Mutations in a nanobody directed at a bacterial DUF1579 protein

The surface covered by this nanobody consisted of several loops and neighbouring strands of a bacterial DUF1579 domain-containing protein. It offered arginine side chains, exposed backbone, and a region where acidic and hydrophobic residues lay side by side. All structures and effects on binding described here were computed, not measured.

The target sequence was: MKGRHDFAFQTGEWQVRHRKLVRRLAGCRRWYEFGGTCRGWEVLGGAGNVDDHWLDDPGGAYAAATVRRADPATGLWTIWWMDQRFPGLAAPLEGRFEKGIGTFFGVDELEGQPIVMRFIWSRICANSARWEQAFSADGGTSWETNWVMDFARA

The starting nanobody was: ELQLVESGGGLVQAGGSLTVSCAASGRNFSSYTMGWSRQAPGKERELVAGIYVGGVAGYADSVKGRFTISRDNAKNTLYLQMNSLKPEDTAMYYCAAARASPFGNMFGIEWDYWGQGTQVTVSG

Modelled complex:
């Protein structure tokens, strides 16, 4: 099954360099950077994965976690995020890896405005990986990248 | 849909302490990210502290280690404890509220509701 072990690369301990856009869907060009950590491991025999983050965000440091699960029949992954800043789980994203690039979509709101969210995992190597988030306010026609994580093995 | 009323401002000597409060009325106080901004004469308004729904707090560099933001969701009240006050902390202090995105950041928030402010004056 192709979906099994798709997130195996994330297993282990990571230093994470974060870049966040200051304001989202506002034409903003100002970014800020901060450090963090991540620890990941497989669950469900490789058909799932969990990670645990610490984010040294200057706007308030926080812990976060991700749970991911592949459907063994289809290879489609579902991703759920949770963090200390908010109760509960965020709305899930769904997607898959193709040719070493993982692309995942979900829906949410930004200040009451409906948006589409996109995660991309890319540049996956033995000791590094990149994750990025983008929002669309027009149903996926145009995208604004607003958060980038660069993973380097600790 | 929140109405915000600040209180607790006043005159304090440099090095002193003061707590300002913000009473909120309206629905769903617990679902808002809250913040304190200040404006001194002739200067732009600046966010000094914010606190997310889940209680994570962030601070401007100019107040880190001296100011503490907190919230009491049962009483619909936001607090700012200010210690080691300096004359440059003199300003009108405003309470603010917004529905922040979980994927956003504190200092990029566009605040939806504002109070009328409470004056803090630090002498000496």
């Amino acid at each position: 099954m192709k979906g099994r072990h798709d997130f195996a690369f994330q297993t282990g301990e990571w230093q994470v360099r974060h870049r966040k856009l200051v304001r989202r869907l506002a034409g903003c060009r100002r970014w800020y950077e901060f450090g963090g950590t991540c620890r990941g491991w497989e669950v469900l025999g490789g058909a799932g994965n969990v990670d645990d983050h610490w984010l040294d965000d200057p706007g308030g440091a926080y812990a976060a976690a991700t749970v991911r699960r592949a459907d063994p029949a289809t290879g489609l992954w579902t991703i759920w995020w949770m963090d200390q800043r908010f109760p509960g789980l965020a709305a899930p994203l769904e997607g898959r890896f193709e040719k070493g690039i993982g692309t995942f979509f979900g829906v949410d709101e930004l200040e009451g405005q409906p948006i589409v969210m996109r995660f991309i995992w890319s540049r996956i190597c033995a000791n590094s990986a990149r994750w990025e988030q983008a929002f669309s306010a027009d149903g996926g026609t145009s995208w604004e990248t607003n958060w980038v994580m660069d993973f380097a093995r600790a | 849909e929140l109405q915000l009323v600040e209180s607790g401002g006043g005159l304090v000597q440099a090095g002193g302490s003061l707590t300002v409060s913000c009473a909120a009325s309206g629905r769903n106080f617990s679902s808002y990210t809250m913040g304190w901004s200040r404006q001194a004469p002739g200067k732009e308004r600046e966010l000094v502290a914010g606190i997310y729904v889940g209680g994570v707090a962030g601070y401007a560099d100019s107040v880190k280690g001296r100011f503490t933001i907190s919230r009491d969701n049962a009483k619909n009240t936001l607090y700012l404890q200010m210690n080691s006050l300096k004359p440059e902390d003199t300003a009108m202090y405003y309470c603010a509220a917004a529905r922040a995105s979980p994927f956003g950041n504190m200092f990029g928030i566009e605040w939806d509701y504002w109070g009328q402010g409470t004056q803090v004056t630090v002498s000496g």

Numbering ran sequentially along each chain, without an antibody scheme. The binder's CDR2 loop lay mainly against target Gln84 to Pro87, while CDR3 reached across to target Val22, Arg24 and Phe135. Each variant was made from, and compared with, the best design up to that point, called the baseline.

The first variant had lysine in place of binder Glu110, which had formed a salt bridge with target Arg23 but also lay near the like-charged target Glu111. Computed binding went up sharply, and this became the baseline. Lys110 made a backbone hydrogen bond to Glu111. Relief of the repulsion between acids probably outweighed the loss of the salt bridge.

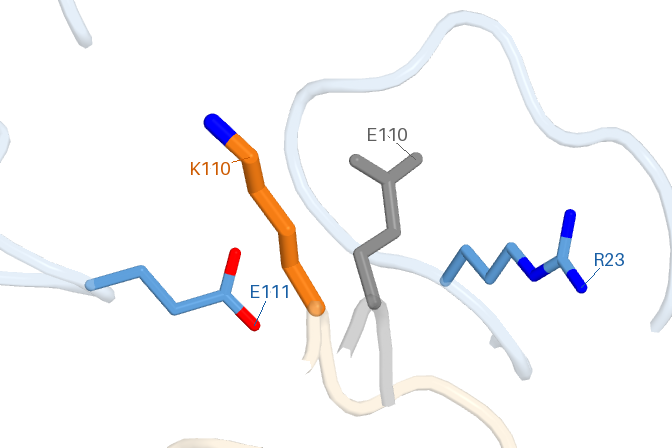
Lysine (new side chain, orange) in place of Glu110 (old side chain, gray), with target Arg23 and Glu111 (blue). Dashes in these pictures mark polar contacts in a single prediction; the text follows the consensus of the predictions, so the two can differ.

In CDR2, leucine was put in place of Val53, which rested against target Phe86 and Pro87. The modelled interface deteriorated greatly, so valine stayed. Leucine touched the same residues, and binder Phe103 gained contact with target Ala90. These contacts did not explain the loss.

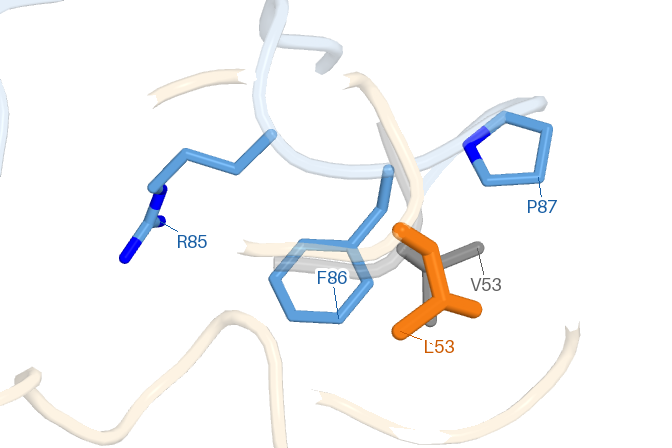
Leucine in place of Val53, with target Arg85, Phe86 and Pro87.

Next came histidine in place of Phe103, a CDR3 residue that lay against target Asp108, Met117 and Phe135 and hydrogen bonded through its backbone to target Arg24. The mutation was predicted to stabilize the complex and was carried forward. Histidine kept the backbone bond, still touched Asp108 and Phe135, and added a hydrogen bond to Asp108, although binder Val53 lost contact with target Phe86. A polar ring seemed to suit this partly acidic site.

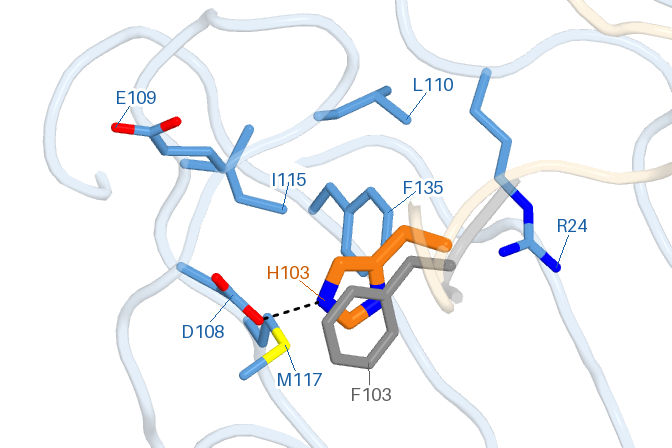
Histidine in place of Phe103, with target Arg24, Asp108, Met117 and Phe135.

Proline was then tried in place of binder Val53, now resting on target Pro87. Computed binding was essentially unchanged, and the baseline stood. Proline leaned on target Phe86 instead, and binder His103 reached target Ile115, apparently an even exchange.

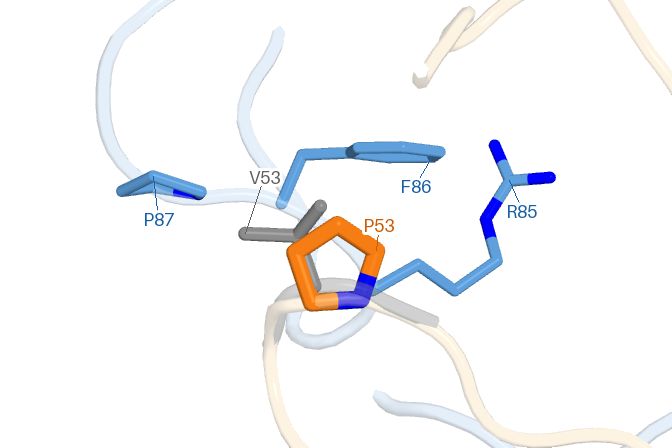
Proline in place of Val53, with target Arg85, Phe86 and Pro87.

Another variant had lysine in place of Arg99, a CDR3 residue without any consistent target contact. It was expected neither to help nor to hurt, and arginine remained. Lysine also stayed clear of the target, so keeping the charge presumably left little to alter.

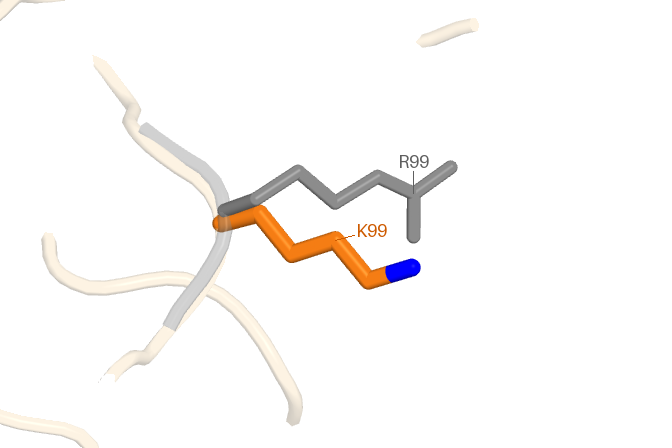
Lysine in place of Arg99, with no target residue near enough to be drawn.

Methionine was put in place of Tyr52, whose ring extended from CDR2 onto target Arg85 and Phe86. Computed binding went down, and tyrosine was retained. Methionine touched only Arg85, and binder Gly54 lost its backbone hydrogen bond to that residue, though binder Asn105 gained a bond to target Arg24. An aromatic ring may have helped to seat CDR2 on the target loop.

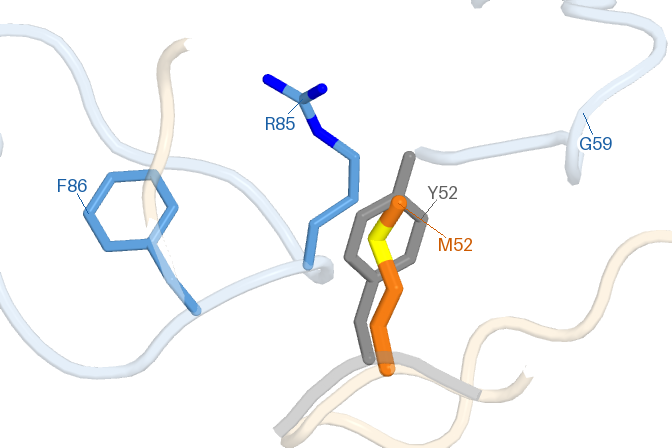
Methionine in place of Tyr52, with target Gly59, Arg85 and Phe86.

In CDR3, phenylalanine went in place of Ser101, which only grazed target Phe86, Glu109 and Leu110. This was predicted to destabilize the complex severely and was not kept. The ring lay against target Leu110 and Glu111, but binder His103 lost its hydrogen bond and packing with target Asp108. Binder Asn105 also traded its bond to target Leu21 for contacts with target Asp57 and Gly59. The added bulk probably displaced the rest of the loop.

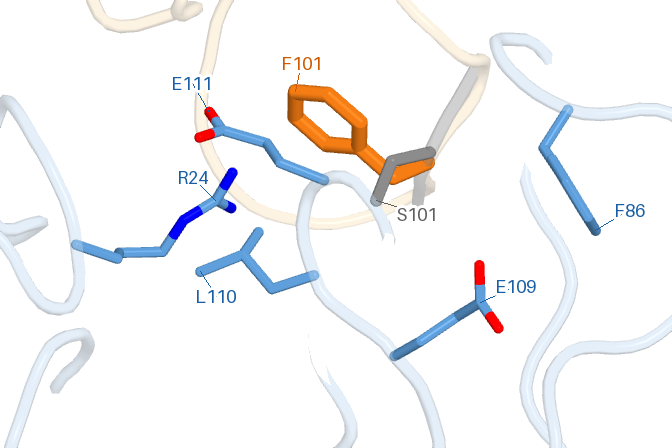
Phenylalanine in place of Ser101, with target Phe86, Glu109, Leu110 and Glu111.

Leucine was introduced in place of CDR2 residue Gly54, which bonded backbone to backbone with target Arg85. The modelled interface was about as good as before, leaving the baseline unchanged. Leucine preserved that bond and spread along target Gln84 to Pro87, and binder Val53 regained target Phe86. Binder Gly104, however, lost its hydrogen bond to Arg85, perhaps cancelling the benefit.

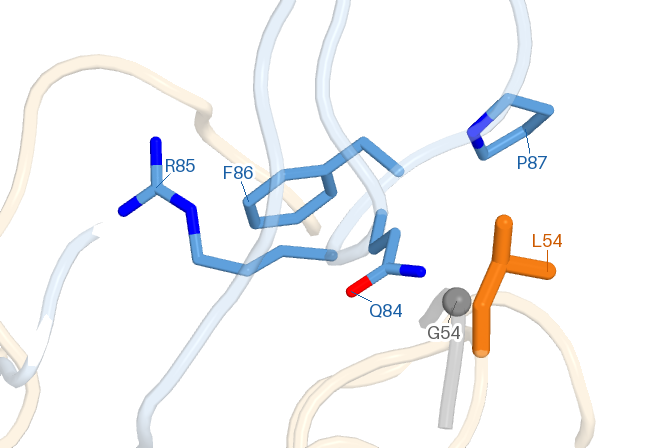
Leucine in place of Gly54, with target Gln84, Arg85, Phe86 and Pro87.

The next mutation put proline in place of binder His103, which hydrogen bonded to target Arg24 and Asp108 and touched target Phe135. It was expected to hurt badly, and histidine stayed. The variant could not be placed on the target with confidence, so its contacts were unknown. Proline restricts the backbone and cannot donate a hydrogen bond, and either property could have mattered.

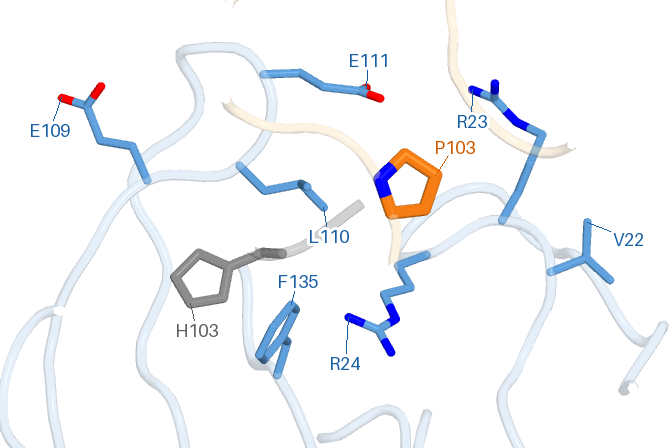
Proline in place of His103, overlaid on the baseline's pose, with target Arg24, Leu110 and Phe135.

A double mutation in CDR3 put glutamate in place of Gly104 and threonine in place of Asn105. The glycine backbone had bonded to target Arg85, and the asparagine to target Tyr32 and the backbone of target Leu21 and Val22. The modelled interface improved, and both mutations entered the baseline. Glu104 kept the Arg85 bond and rested on target Leu110, despite lying near the negative target Glu111. Thr105 kept the Val22 bond and fitted against target Lys20, Val22 and Tyr32, while binder Val53 recovered contact with target Phe86. Added packing was a plausible cause, but neither mutation could be credited alone.

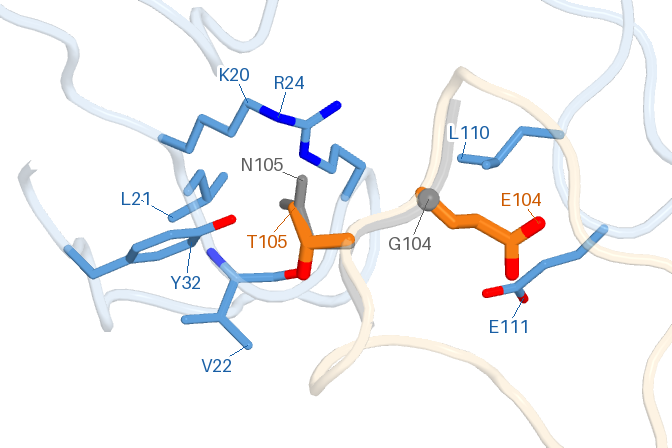
Glutamate in place of Gly104 and threonine in place of Asn105, with target Lys20, Val22, Tyr32, Leu110 and Glu111.

Glycine was then put in place of binder Thr105, at that junction of target Lys20, Val22 and Tyr32. Computed binding went down steeply, so threonine was kept. Glycine made no lasting contact, and binder Glu104 lost its backbone bond to target Arg85. A side chain here appeared both to grip the target and to steady its neighbour.

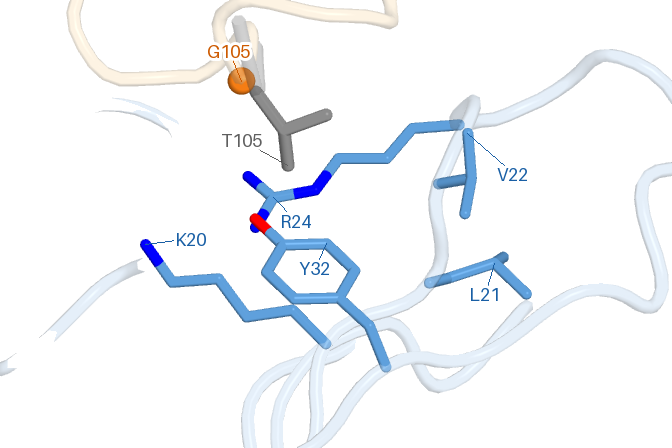
Glycine in place of Thr105, with target Lys20, Val22 and Tyr32.

Another CDR3 variant combined glycine in place of Pro102 with asparagine in place of Lys110. The proline had touched target Phe86 and made a backbone bond to target Arg85, and the lysine now lay against target Glu111. Together the mutations were predicted to be neutral, and neither was adopted. Gly102 kept the bond but lost Phe86, while Asn110 touched target Arg23 and hydrogen bonded to Glu111. Binder Ser101 gained a bond to the backbone of target Glu109, and binder Glu104 lost its bond to Arg85. Gains and losses seemed to balance.

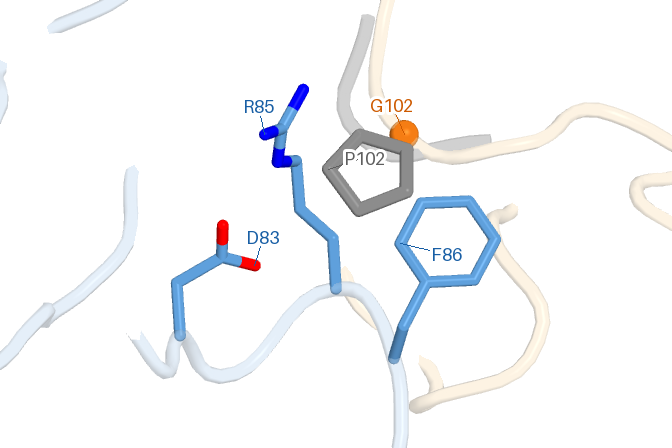
Glycine in place of Pro102, with target Asp83, Arg85 and Phe86.

Tyrosine in place of binder Thr33 was paired with glycine in place of binder Lys110. The threonine, in CDR1, had just brushed target Phe86, and the lysine had rested on target Glu111. The modelled interface deteriorated, and the pair was dropped. Both new residues made only glancing contact, and binder Tyr52 and Val53 came away from Phe86. New contacts from binder Phe107 to target Pro58 and binder Gly108 to target Arg23 apparently did not compensate. The effects of the two mutations could not be separated.

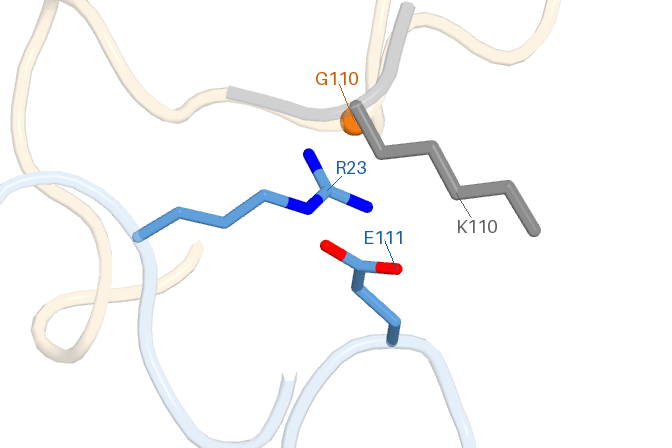
Glycine in place of Lys110, with target Arg23 and Glu111.

Tyrosine was next put in place of binder Pro102, the partner of target Arg85 and Phe86. Computed binding held level, and proline remained. Tyrosine kept the Arg85 bond, touched target Trp81, Asp83, Phe86, Leu89 and Ala90, and hydrogen bonded to the target backbone from Phe86 to Gly88. Why this wider contact brought no gain was unclear.

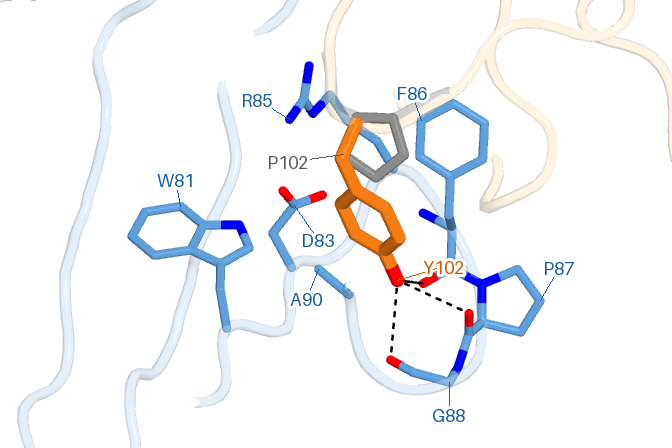
Tyrosine in place of Pro102, with target Trp81, Asp83, Arg85 and Phe86.

A further variant had phenylalanine in place of His103 and isoleucine in place of Met106, both in CDR3. The histidine had bonded to target Arg24 and Asp108, and the methionine had covered target Gly59. The combination was predicted to destabilize the complex strongly and was discarded. Phe103 lacked the Asp108 hydrogen bond, while Ile106 still covered Gly59. Binder Phe107 gained contact with target Tyr32 and Pro58, but binder Val53 and Thr105 stopped packing against target Pro87 and Val22, respectively. Several of these losses may have contributed.

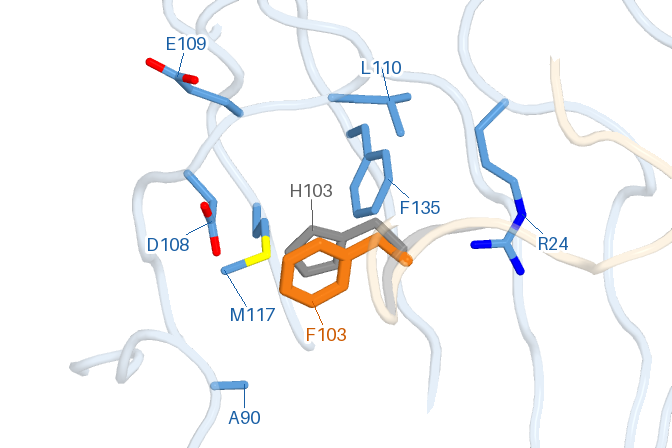
Phenylalanine in place of His103, with target Arg24, Ala90, Asp108, Met117 and Phe135.

Phenylalanine in place of binder His103 was also examined alone, at the site lined by target Asp108, Met117 and Phe135. Computed binding went down, and histidine was retained. The ring kept its packing but could not hydrogen bond to Asp108, and binder Val53 again lost target Pro87. This supported a role for the polar contact, and suggested that isoleucine had added to the larger loss in the double variant.

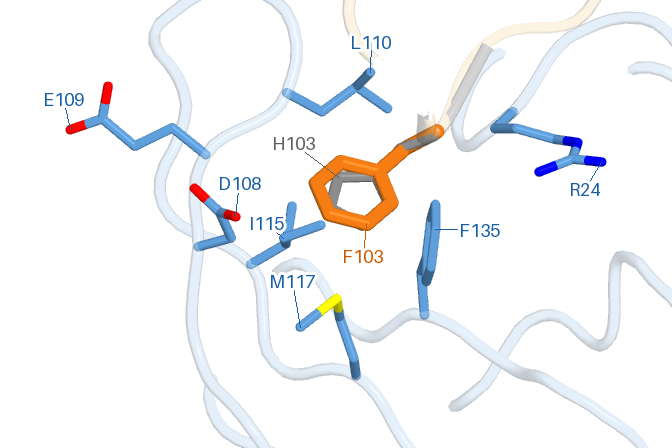
Phenylalanine in place of His103, with target Arg24, Asp108, Ile115, Met117 and Phe135.

Tyrosine was tried in place of binder His103, among the same target neighbours. The predicted stability of the complex was about the same, so the baseline held. Tyrosine preserved the packing and the bonds to target Arg24 and Asp108, adding another to the backbone of target Ala91. Since it differs from phenylalanine only by a hydroxyl, hydrogen bonding probably mattered more here than ring size.

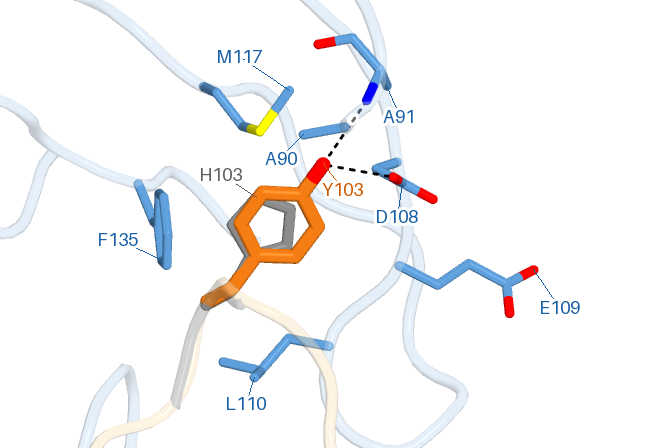
Tyrosine in place of His103, with target Ala91, Asp108, Met117 and Phe135.

Tryptophan was put in place of binder Tyr52, which lay on target Arg85 and Phe86. The modelled interface neither improved nor deteriorated, and tyrosine stayed. Tryptophan maintained this packing and added a hydrogen bond to the backbone of target Gly59. Either aromatic ring seemed able to do what methionine had not.

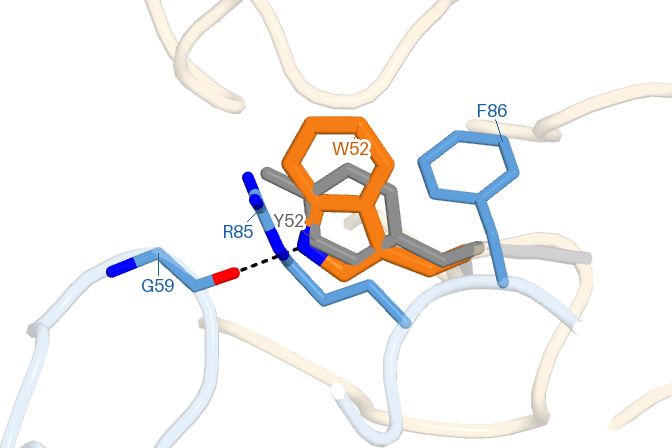
Tryptophan in place of Tyr52, with target Gly59, Arg85 and Phe86.

The best design overall therefore carried histidine in place of Phe103, glutamate in place of Gly104, threonine in place of Asn105 and lysine in place of Glu110. Its interface was modelled with confidence, and its computed binding was far above that of the starting nanobody.

Its sequence was: ELQLVESGGGLVQAGGSLTVSCAASGRNFSSYTMGWSRQAPGKERELVAGIYVGGVAGYADSVKGRFTISRDNAKNTLYLQMNSLKPEDTAMYYCAAARASPHETMFGIKWDYWGQGTQVTVSG

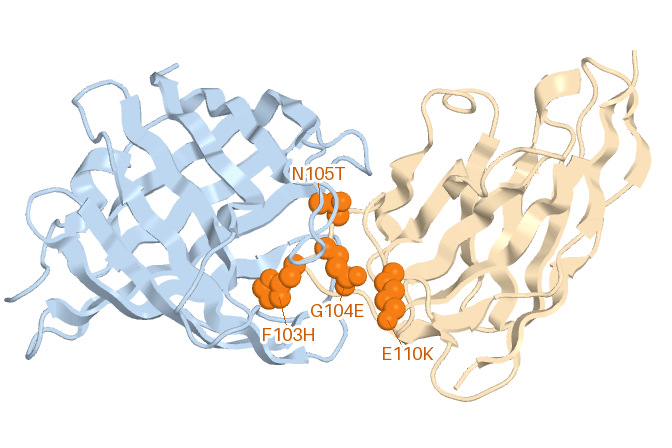
The whole final complex, with the target pale blue, the binder pale orange, and side chains that differ from the start as orange spheres.

The predictions favored a binder that held target Arg85 through backbone hydrogen bonds from both CDR2 and CDR3 and covered the adjacent Phe86 and Pro87. In CDR2 this meant tyrosine or tryptophan at position 52 and valine or proline at 53. In CDR3 they favored a ring at 103, histidine or tyrosine, that could hydrogen bond to target Asp108 while lying against target Met117 and Phe135. They also favored Glu104 and Thr105 as a pair, reaching target Leu110 and the patch around target Val22, and lysine over glutamate at binder position 110, beside target Glu111.

The binder residues to avoid, by the same predictions, were methionine at 52, leucine at 53, a bulky phenylalanine at 101, proline or phenylalanine at 103, and glycine at 105. Positions 54 and 102 accepted larger side chains, but their extra contacts did not raise computed binding.